# Designing a minibinder for a HAD family hydrolase

The target is a HAD family hydrolase from Chloroflexota, and the sequence used may be just one domain of the protein.

Target sequence: MNIYFDCDYTLITWDGKLRPKVEDTFRKLKEDGHDIYVWSGVGIRWLEVRRHNLEQYVTDCFHKPLFDYERKMQEFGIDPRPDIIVDDYLEITRFFGGIRITPYVYEKLDDRDMDKVYQFISSVSSNQRPDFTLNS

The site is made mostly of loops. It includes an acidic cluster (D6, D8, D87, D88), two lysines (K64, K72) and hydrophobic or aromatic residues such as W14, V42, L66, F67 and Y89.

The binder is a helical protein of 91 residues.

Starting sequence: MSLRTLARRTSDPYDFIANMRGAARELVEEGESAAEIVALMMEQVDEFVRRNRASAYVRHQLEKAAAVTSFLLGLSRAFLEEVLRRAAARQ

Predicted structure:
């Protein structure tokens, strides 16, 4: 599957600190045969991907649509289409399909939401339909 | 100044984000205080949201852009202080 991760407050804090288990999750998703993309409303976040040594897992980085989602997908040249997105904001996950993750604004070393993200994606790729209850 | 008029000059959130970073950088280079630069950015976010009736999702992204801009320009302490000041003012 083509999996799109939001960057700020999903993968990193407001000041660029990496959320726990991101590398582990990306590694396992790649081992399972998925392609990983990072997108952001702030801009193309390749520098943050490289800063955290994640570039080996990330296929591409894009600008994220903030409105007119289908038109902006085309305008930004976003290809392939997301199969699942991971984002801290509910509205975009309803449109594209995916999972809302608790915002990671400040460092919290015991955060384990990335493990729940992996479990969700693994369940969907095995053709199980889990409840979308991670972020109610 | 350019940052002070940003919200009046555009209704496009992508243009707003791109120009906010450049305008804030100019003020840093001119020696403006970090507290003033951050306060101005957050005021311009509020004004953009009000003028354009921006969605909560768009506001969320503009606030992220202000945080990222503050971090990239070395304004992190001033940004946290502004967030706390705004939270206290709402109580």
């Amino acid at each position: 599957m083509n999996i799109y991760f939001d960057c700020d407050y999903t993968l990193i804090t407001w000041d660029g600190k990496l959320r726990p288990k991101v590398e582990d999750t990306f590694r396992k998703l790649k081992e399972d045969g998925h392609d990983i993309y990072v997108w952001s409303g702030v801009g193309i976040r390749w520098l943050e991907v490289r800063r955290h040594n994640l570039e080996q897992y990330v296929t591409d980085c894009f600008h994220k649509p903030l409105f007119d989602y289908e038109r902006k997908m085309q305008e930004f040249g976003i290809d392939p289409r997301p199969d699942i997105i991971v984002d801290d904001y509910l509205e975009i996950t309803r449109f594209f399909g995916g999972i809302r993750i608790t915002p990671y604004v400040y460092e919290k070393l015991d955060d384990r939401d990335m493990d729940k993200v992996y479990q969700f994606i693994s369940s969907v790729s095995s053709n199980q339909r889990p409840d979308f209850t991670l972020n109610s | 100044m350019s940052l002070r008029t940003l919200a009046r000059r555009t209704s496009d959130p992508y243009d707003f984000i791109a120009n906010m970073r450049g305008a804030a950088r100019e003020l840093v280079e001119e020696g403006e205080s970090a507290a003033e630069i951050v306060a101005l950015m957050m005021e311009q976010v509020d004004e953009f949201v009000r003028r354009n009736r921006a969605s909560a999702y768009v506001r969320h992204q503009l606030e992220k852009a202000a945080a990222v801009t503050s971090f990239l320009l070395g304004l992190s302490r001033a940004f946290l202080e502004e967030v706390l000041r705004r939270a206290a003012a709402r109580q």

Every structure and outcome here comes from computation, with no measurement behind it. Each design edits the best binder so far, called the parent, and is compared with it.

## Design 1

Problem: Binder Y14, in helix 2, hydrogen-bonds to the backbone of target L66 and rests against L66, F67, K72 and F76. What does Y14L do?

Solution: It gives a poorer predicted binder. Leucine reaches only target L66 and F76, and probably suffers from giving up a polar interaction with nothing in exchange.

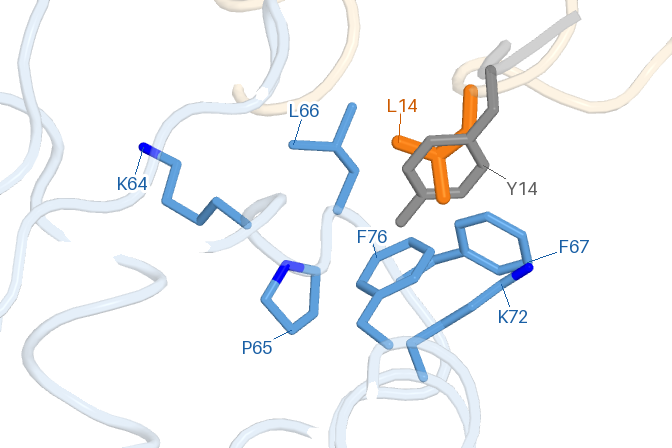
Y14L near target L66, F67, K72 and F76, with the old side chain gray, the new one orange and target residues blue. In every panel, a dashed line is a polar contact in that particular model; a bond that most other predictions lack is treated as absent in the text.

## Design 2

Problem: Binder F79, in helix 5, lies against target W14. How does F79H fare?

Solution: This is a poorer predicted binder. Histidine still touches W14, but its smaller, more polar ring may suit the tryptophan less well.

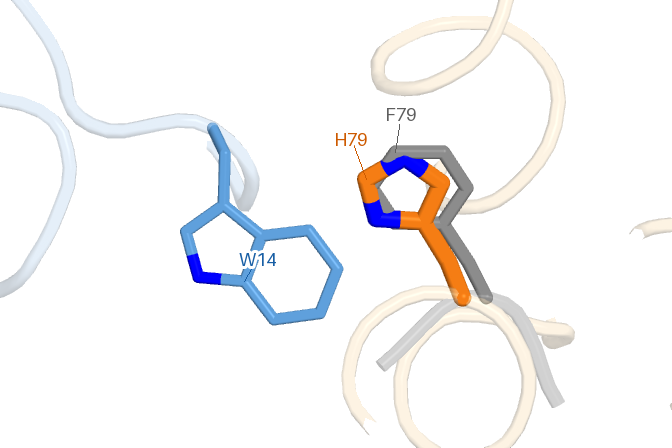
F79H beside target W14.

## Design 3

Problem: In helix 4, binder K64 forms salt bridges with target D6 and D88, hydrogen-bonds to the D8 backbone and contacts D8 and Y9. Binder A65 grazes target V42. What follows from K64N/A65Y?

Solution: The pair makes a far poorer predicted binder. The model cannot place it reliably, so its contacts are unknown. Losing the positive charge is a plausible cause, but the added tyrosine could also interfere.

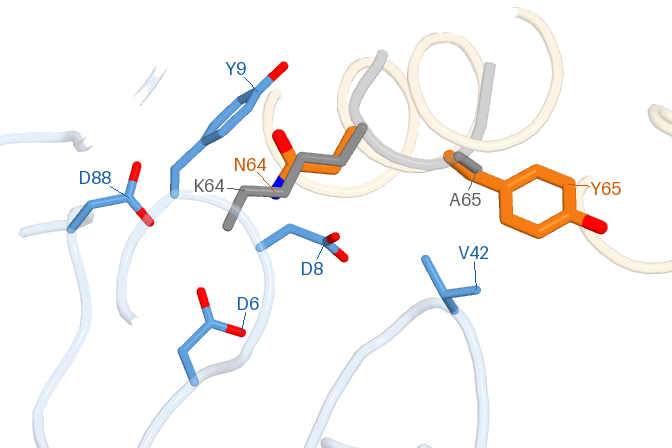
K64N/A65Y with target D6, D8, Y9, V42 and D88.

## Design 4

Problem: Binder Q61, in helix 4, touches target L66. What is the effect of Q61F?

Solution: The result is a far poorer predicted binder. Phenylalanine keeps L66 and adds target G41 and V42, so lost contacts are not the explanation. A bulky nonpolar ring may fit badly so near the target's charged residues.

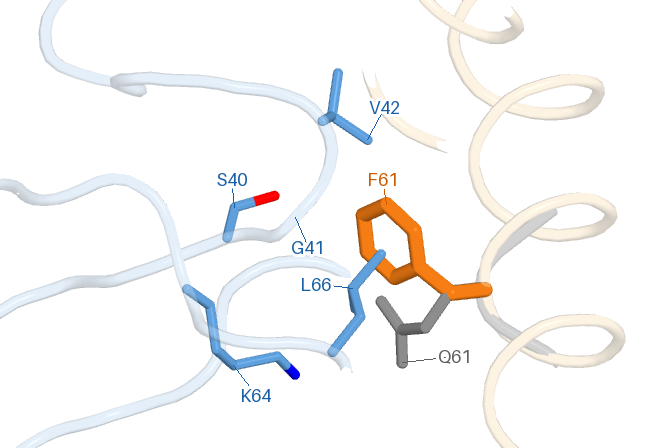
Q61F among target G41, V42, K64 and L66.

## Design 5

Problem: Binder Y57, in helix 4, contacts target L66, Y69, Y89, E91 and I92, and hydrogen-bonds to target K64 and the P65 backbone. What happens with Y57N?

Solution: A far poorer predicted binder results. Asparagine finds hydrogen bonds to target Y69 and the L66 backbone, but loses the original pair and stops packing against L66, Y69 and I92. It is probably too small to cover this patch.

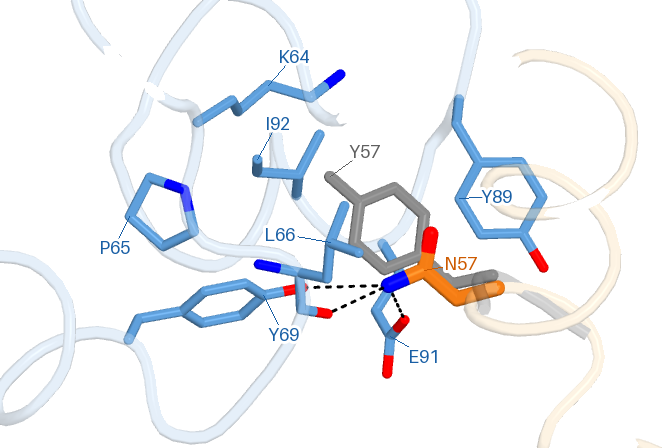
Y57N with target L66, Y69, Y89 and I92.

## Design 6

Problem: Binder L80, in helix 5, sits against target W14. How does L80I compare?

Solution: It is about as good a predicted binder, and the parent stays. Isoleucine keeps the W14 contact, as might be expected from its similar size and hydrophobicity.

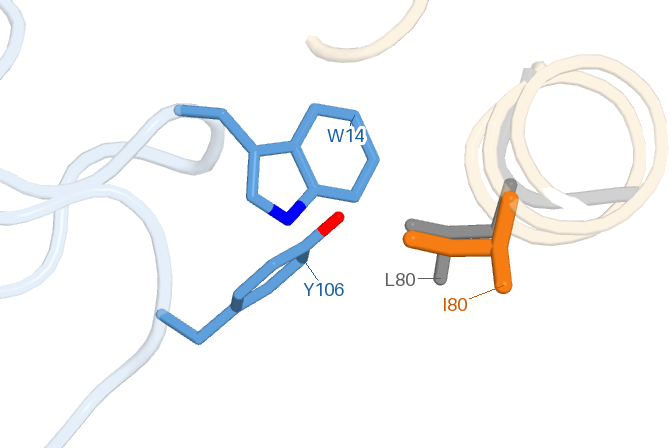
L80I near target W14 and Y106.

## Design 7

Problem: Binder V68, in helix 4, contacts target V42. What does V68N bring?

Solution: This is a better predicted binder and becomes the parent. Asparagine also contacts V42, so the contacts leave the gain unexplained. An amide may be more comfortable near the charged target residues D8 and R45.

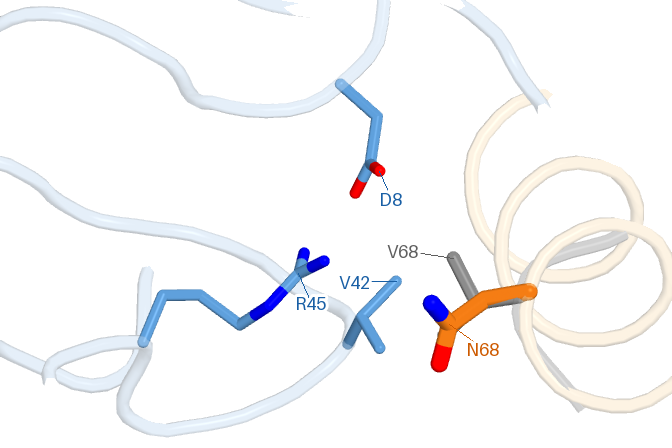
V68N near target D8, V42 and R45.

## Design 8

Problem: Binder K64 pairs with target D6 and D88, despite lying near the target's own K64. What comes of K64Y?

Solution: The edit yields a far poorer predicted binder. Tyrosine still touches target D8 and Y9, but both salt bridges and the backbone hydrogen bond vanish, and binder A67 and F79 lose target W14. Together with design 3, this suggests that the acidic cluster needs a positive partner.

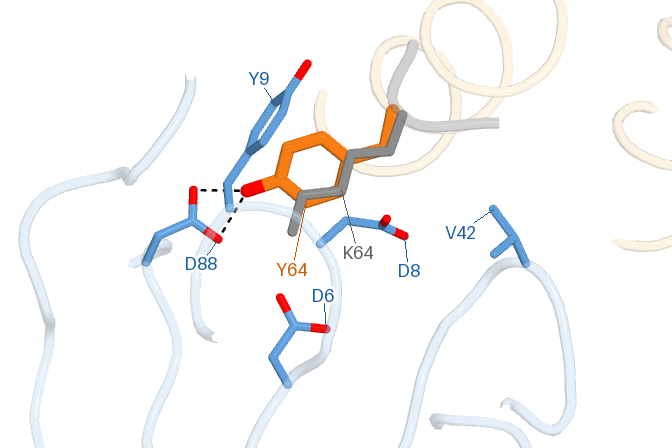
K64Y facing target D6, D8, Y9 and D88.

## Design 9

Problem: In this parent, binder Y14 hydrogen-bonds to the backbone of target K64 and L66 and packs around F67, while binder Q61 touches L66. What does Y14E/Q61E do?

Solution: It is an equally good predicted binder, or nearly so, and is not kept. Binder E14 and D12 form salt bridges with target K72. Binder E61 pairs with target K64 but also lies near D6, D87 and D88. The new attractions may just offset that repulsion and the lost tyrosine.

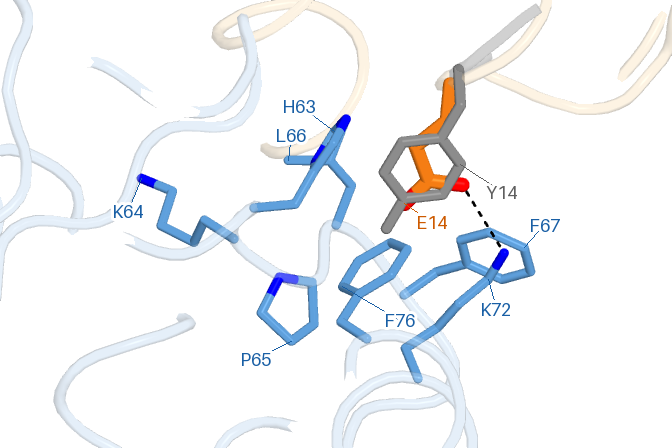
Y14E with target H63, F67, K72 and F76.

## Design 10

Problem: Binder Y57 covers the patch around target L66 and Y89 and hydrogen-bonds to target K64. How does Y57M fare?

Solution: Methionine makes a poorer predicted binder. It keeps target L66, Y89 and I92 but loses Y69, E91 and the hydrogen bonds. A flexible hydrophobic chain seems to replace the ring only in part.

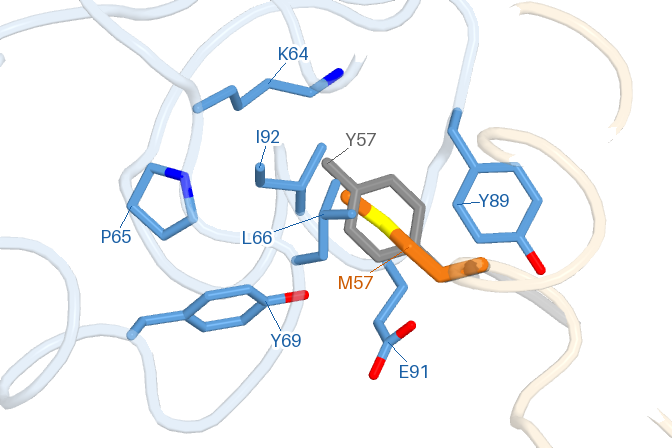
Y57M near target L66, Y69, Y89 and I92.

## Design 11

Problem: Starting from the same Y57 and its contacts, what does Y57W do?

Solution: The design is a comparable predicted binder, so tyrosine stays. Tryptophan contacts target K64, L66, Y89, E91 and I92 and hydrogen-bonds to the L66 backbone. The substitutions at 57 point to a preference for a large aromatic ring that can also donate a hydrogen bond.

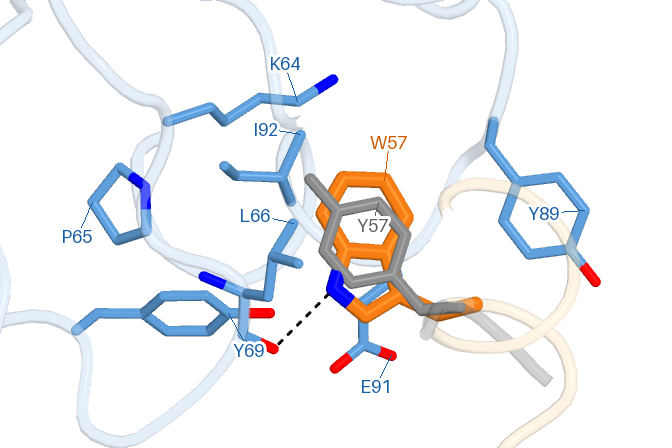
Y57W with target K64, L66, Y89, E91 and I92.

## Design 12

Problem: Binder Y14 lies against target L66, F67, K72 and F76, and binder Q61 against L66. What follows from Y14D/Q61E?

Solution: This is a better predicted binder, and both edits join V68N in the parent. Binder D14 and D12 pair with target K72, and binder E61 with target K64. Only position 14 differs from design 9, so aspartate outdoes glutamate there, although it touches fewer residues. Its shorter chain may hold the charge in place better. The separate contribution of Q61E is unknown.

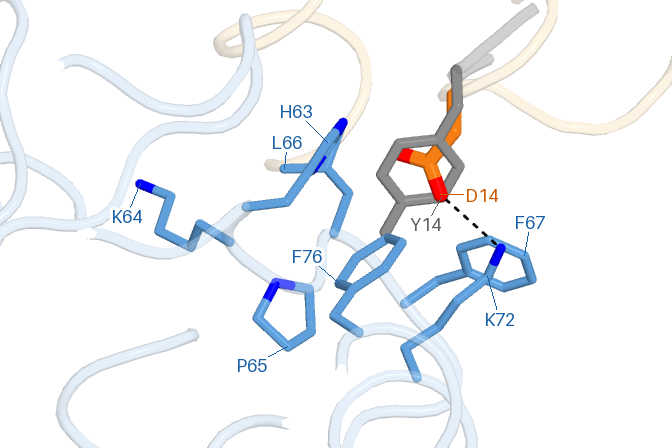
Y14D near target L66, F67, K72 and F76.

## Design 13

Problem: Binder T5, in helix 1, has no lasting contact with the target, while binder L80 touches target W14. What is the effect of T5D/L80F?

Solution: Together they give a poorer predicted binder. Binder D5 makes no steady contact either, F80 shifts from target W14 to Y106, and binder R21 loses its hydrogen bond to the target V42 backbone. The larger ring may fit badly, though T5D could contribute.

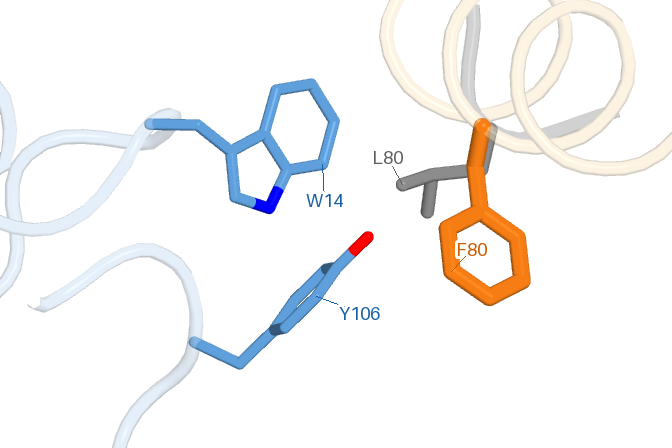
L80F near target W14 and Y106.

## Design 14

Problem: Binder F71, in helix 4, rests on target W14 and D15, and binder L80 also meets W14. How does F71G/L80F compare?

Solution: It is a poorer predicted binder than the parent. Glycine loses both contacts, while F80 stays on W14. Sharing L80F with design 13 casts suspicion on that edit, but neither design isolates it.

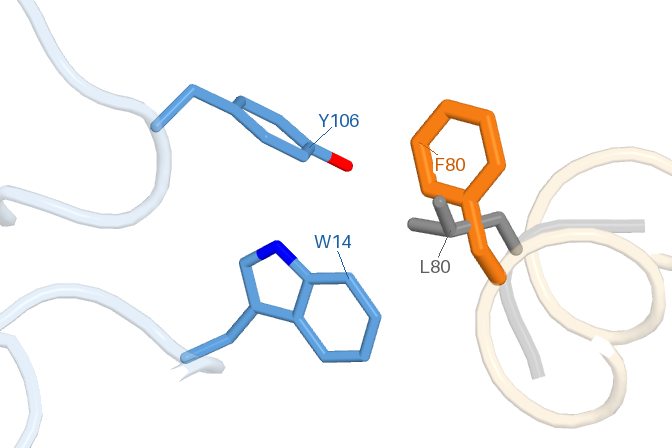
L80F with target W14 and Y106.

## Design 15

Problem: Binder D12, in a loop, touches target F67 and pairs with K72. Binder R21, in helix 2, hydrogen-bonds to the target V42 backbone. What does D12E/R21Q do?

Solution: As a predicted binder it is level with the parent, which stays. Binder E12 keeps both contacts and adds a salt bridge to target R71, but approaches the like-charged E75. Binder Q21 only brushes V42. Gains and losses may cancel.

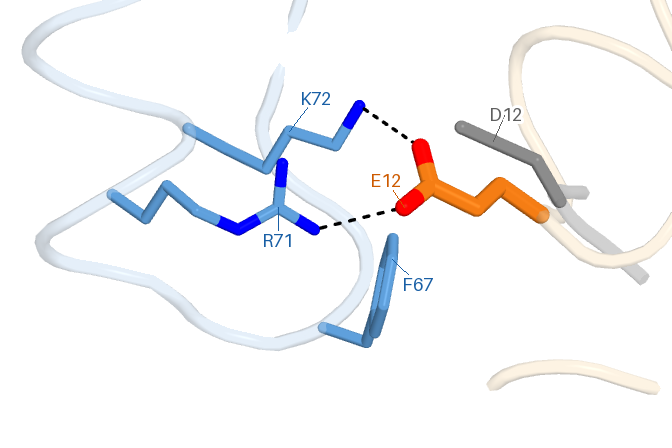
D12E near target F67, R71 and K72.

## Design 16

Problem: Binder D12 contacts target F67 and K72, and binder F71 contacts target W14 and D15. What happens with D12N/F71G?

Solution: The pair is much the same as a predicted binder and is not adopted. Binder N12 keeps F67 without the salt bridge, and G71 makes no steady contact. Neither lost interaction appears essential, which adds to the suspicion of L80F in design 14.

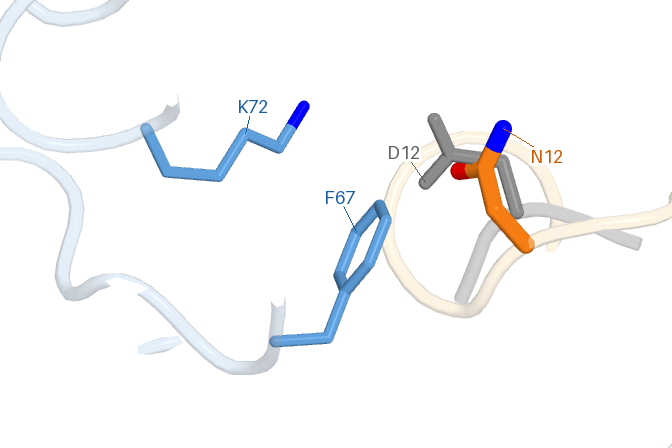
D12N beside target F67 and K72.

## Design 17

Problem: Binder A67, in helix 4, lies against target W14. What does A67V bring?

Solution: Valine makes a far poorer predicted binder. It still touches W14, but binder F79 no longer does. The branched side chain probably crowds the tryptophan and disturbs the packing around it.

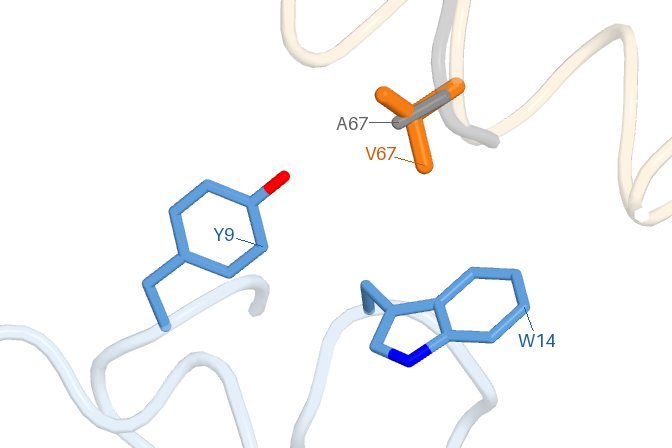
A67V near target Y9 and W14.

## The best design

Design 12, carrying Y14D/Q61E/V68N, is the best overall. It is a far better predicted binder than the starting design, and its interface is modelled with confidence.

Final sequence: MSLRTLARRTSDPDDFIANMRGAARELVEEGESAAEIVALMMEQVDEFVRRNRASAYVRHELEKAAANTSFLLGLSRAFLEEVLRRAAARQ

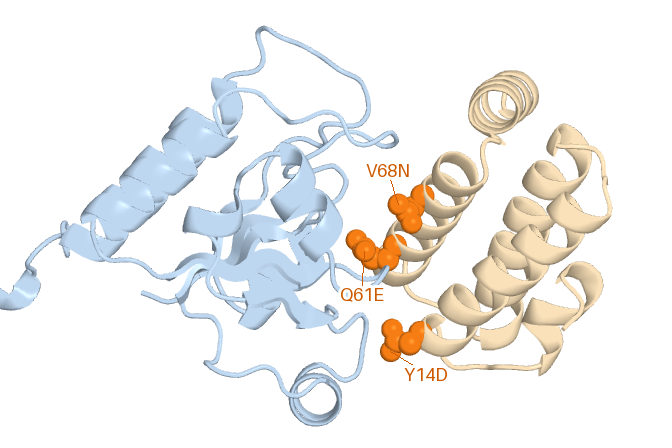
The final complex, with the target pale blue, the binder pale orange and side chains that differ from the start as orange spheres.

## What this target wants

The predictions favor a lysine at binder position 64, reaching target D6 and D88, and a tyrosine or tryptophan at 57, covering target L66, Y89 and I92. Around target W14 they favor a small alanine at 67, phenylalanine at 79 and leucine or isoleucine at 80. They also favor asparagine over valine at 68, and aspartate at 14 combined with glutamate at 61, facing target K72 and K64 respectively. Binder positions 12, 21 and 71 look more tolerant, though they were edited only in pairs.

The edits to avoid, by these predictions, are removing the charge at binder position 64, losing the ring at 57, and adding bulk at 61, 67 or possibly 80. Leucine at 14 and histidine at 79 are also disfavored.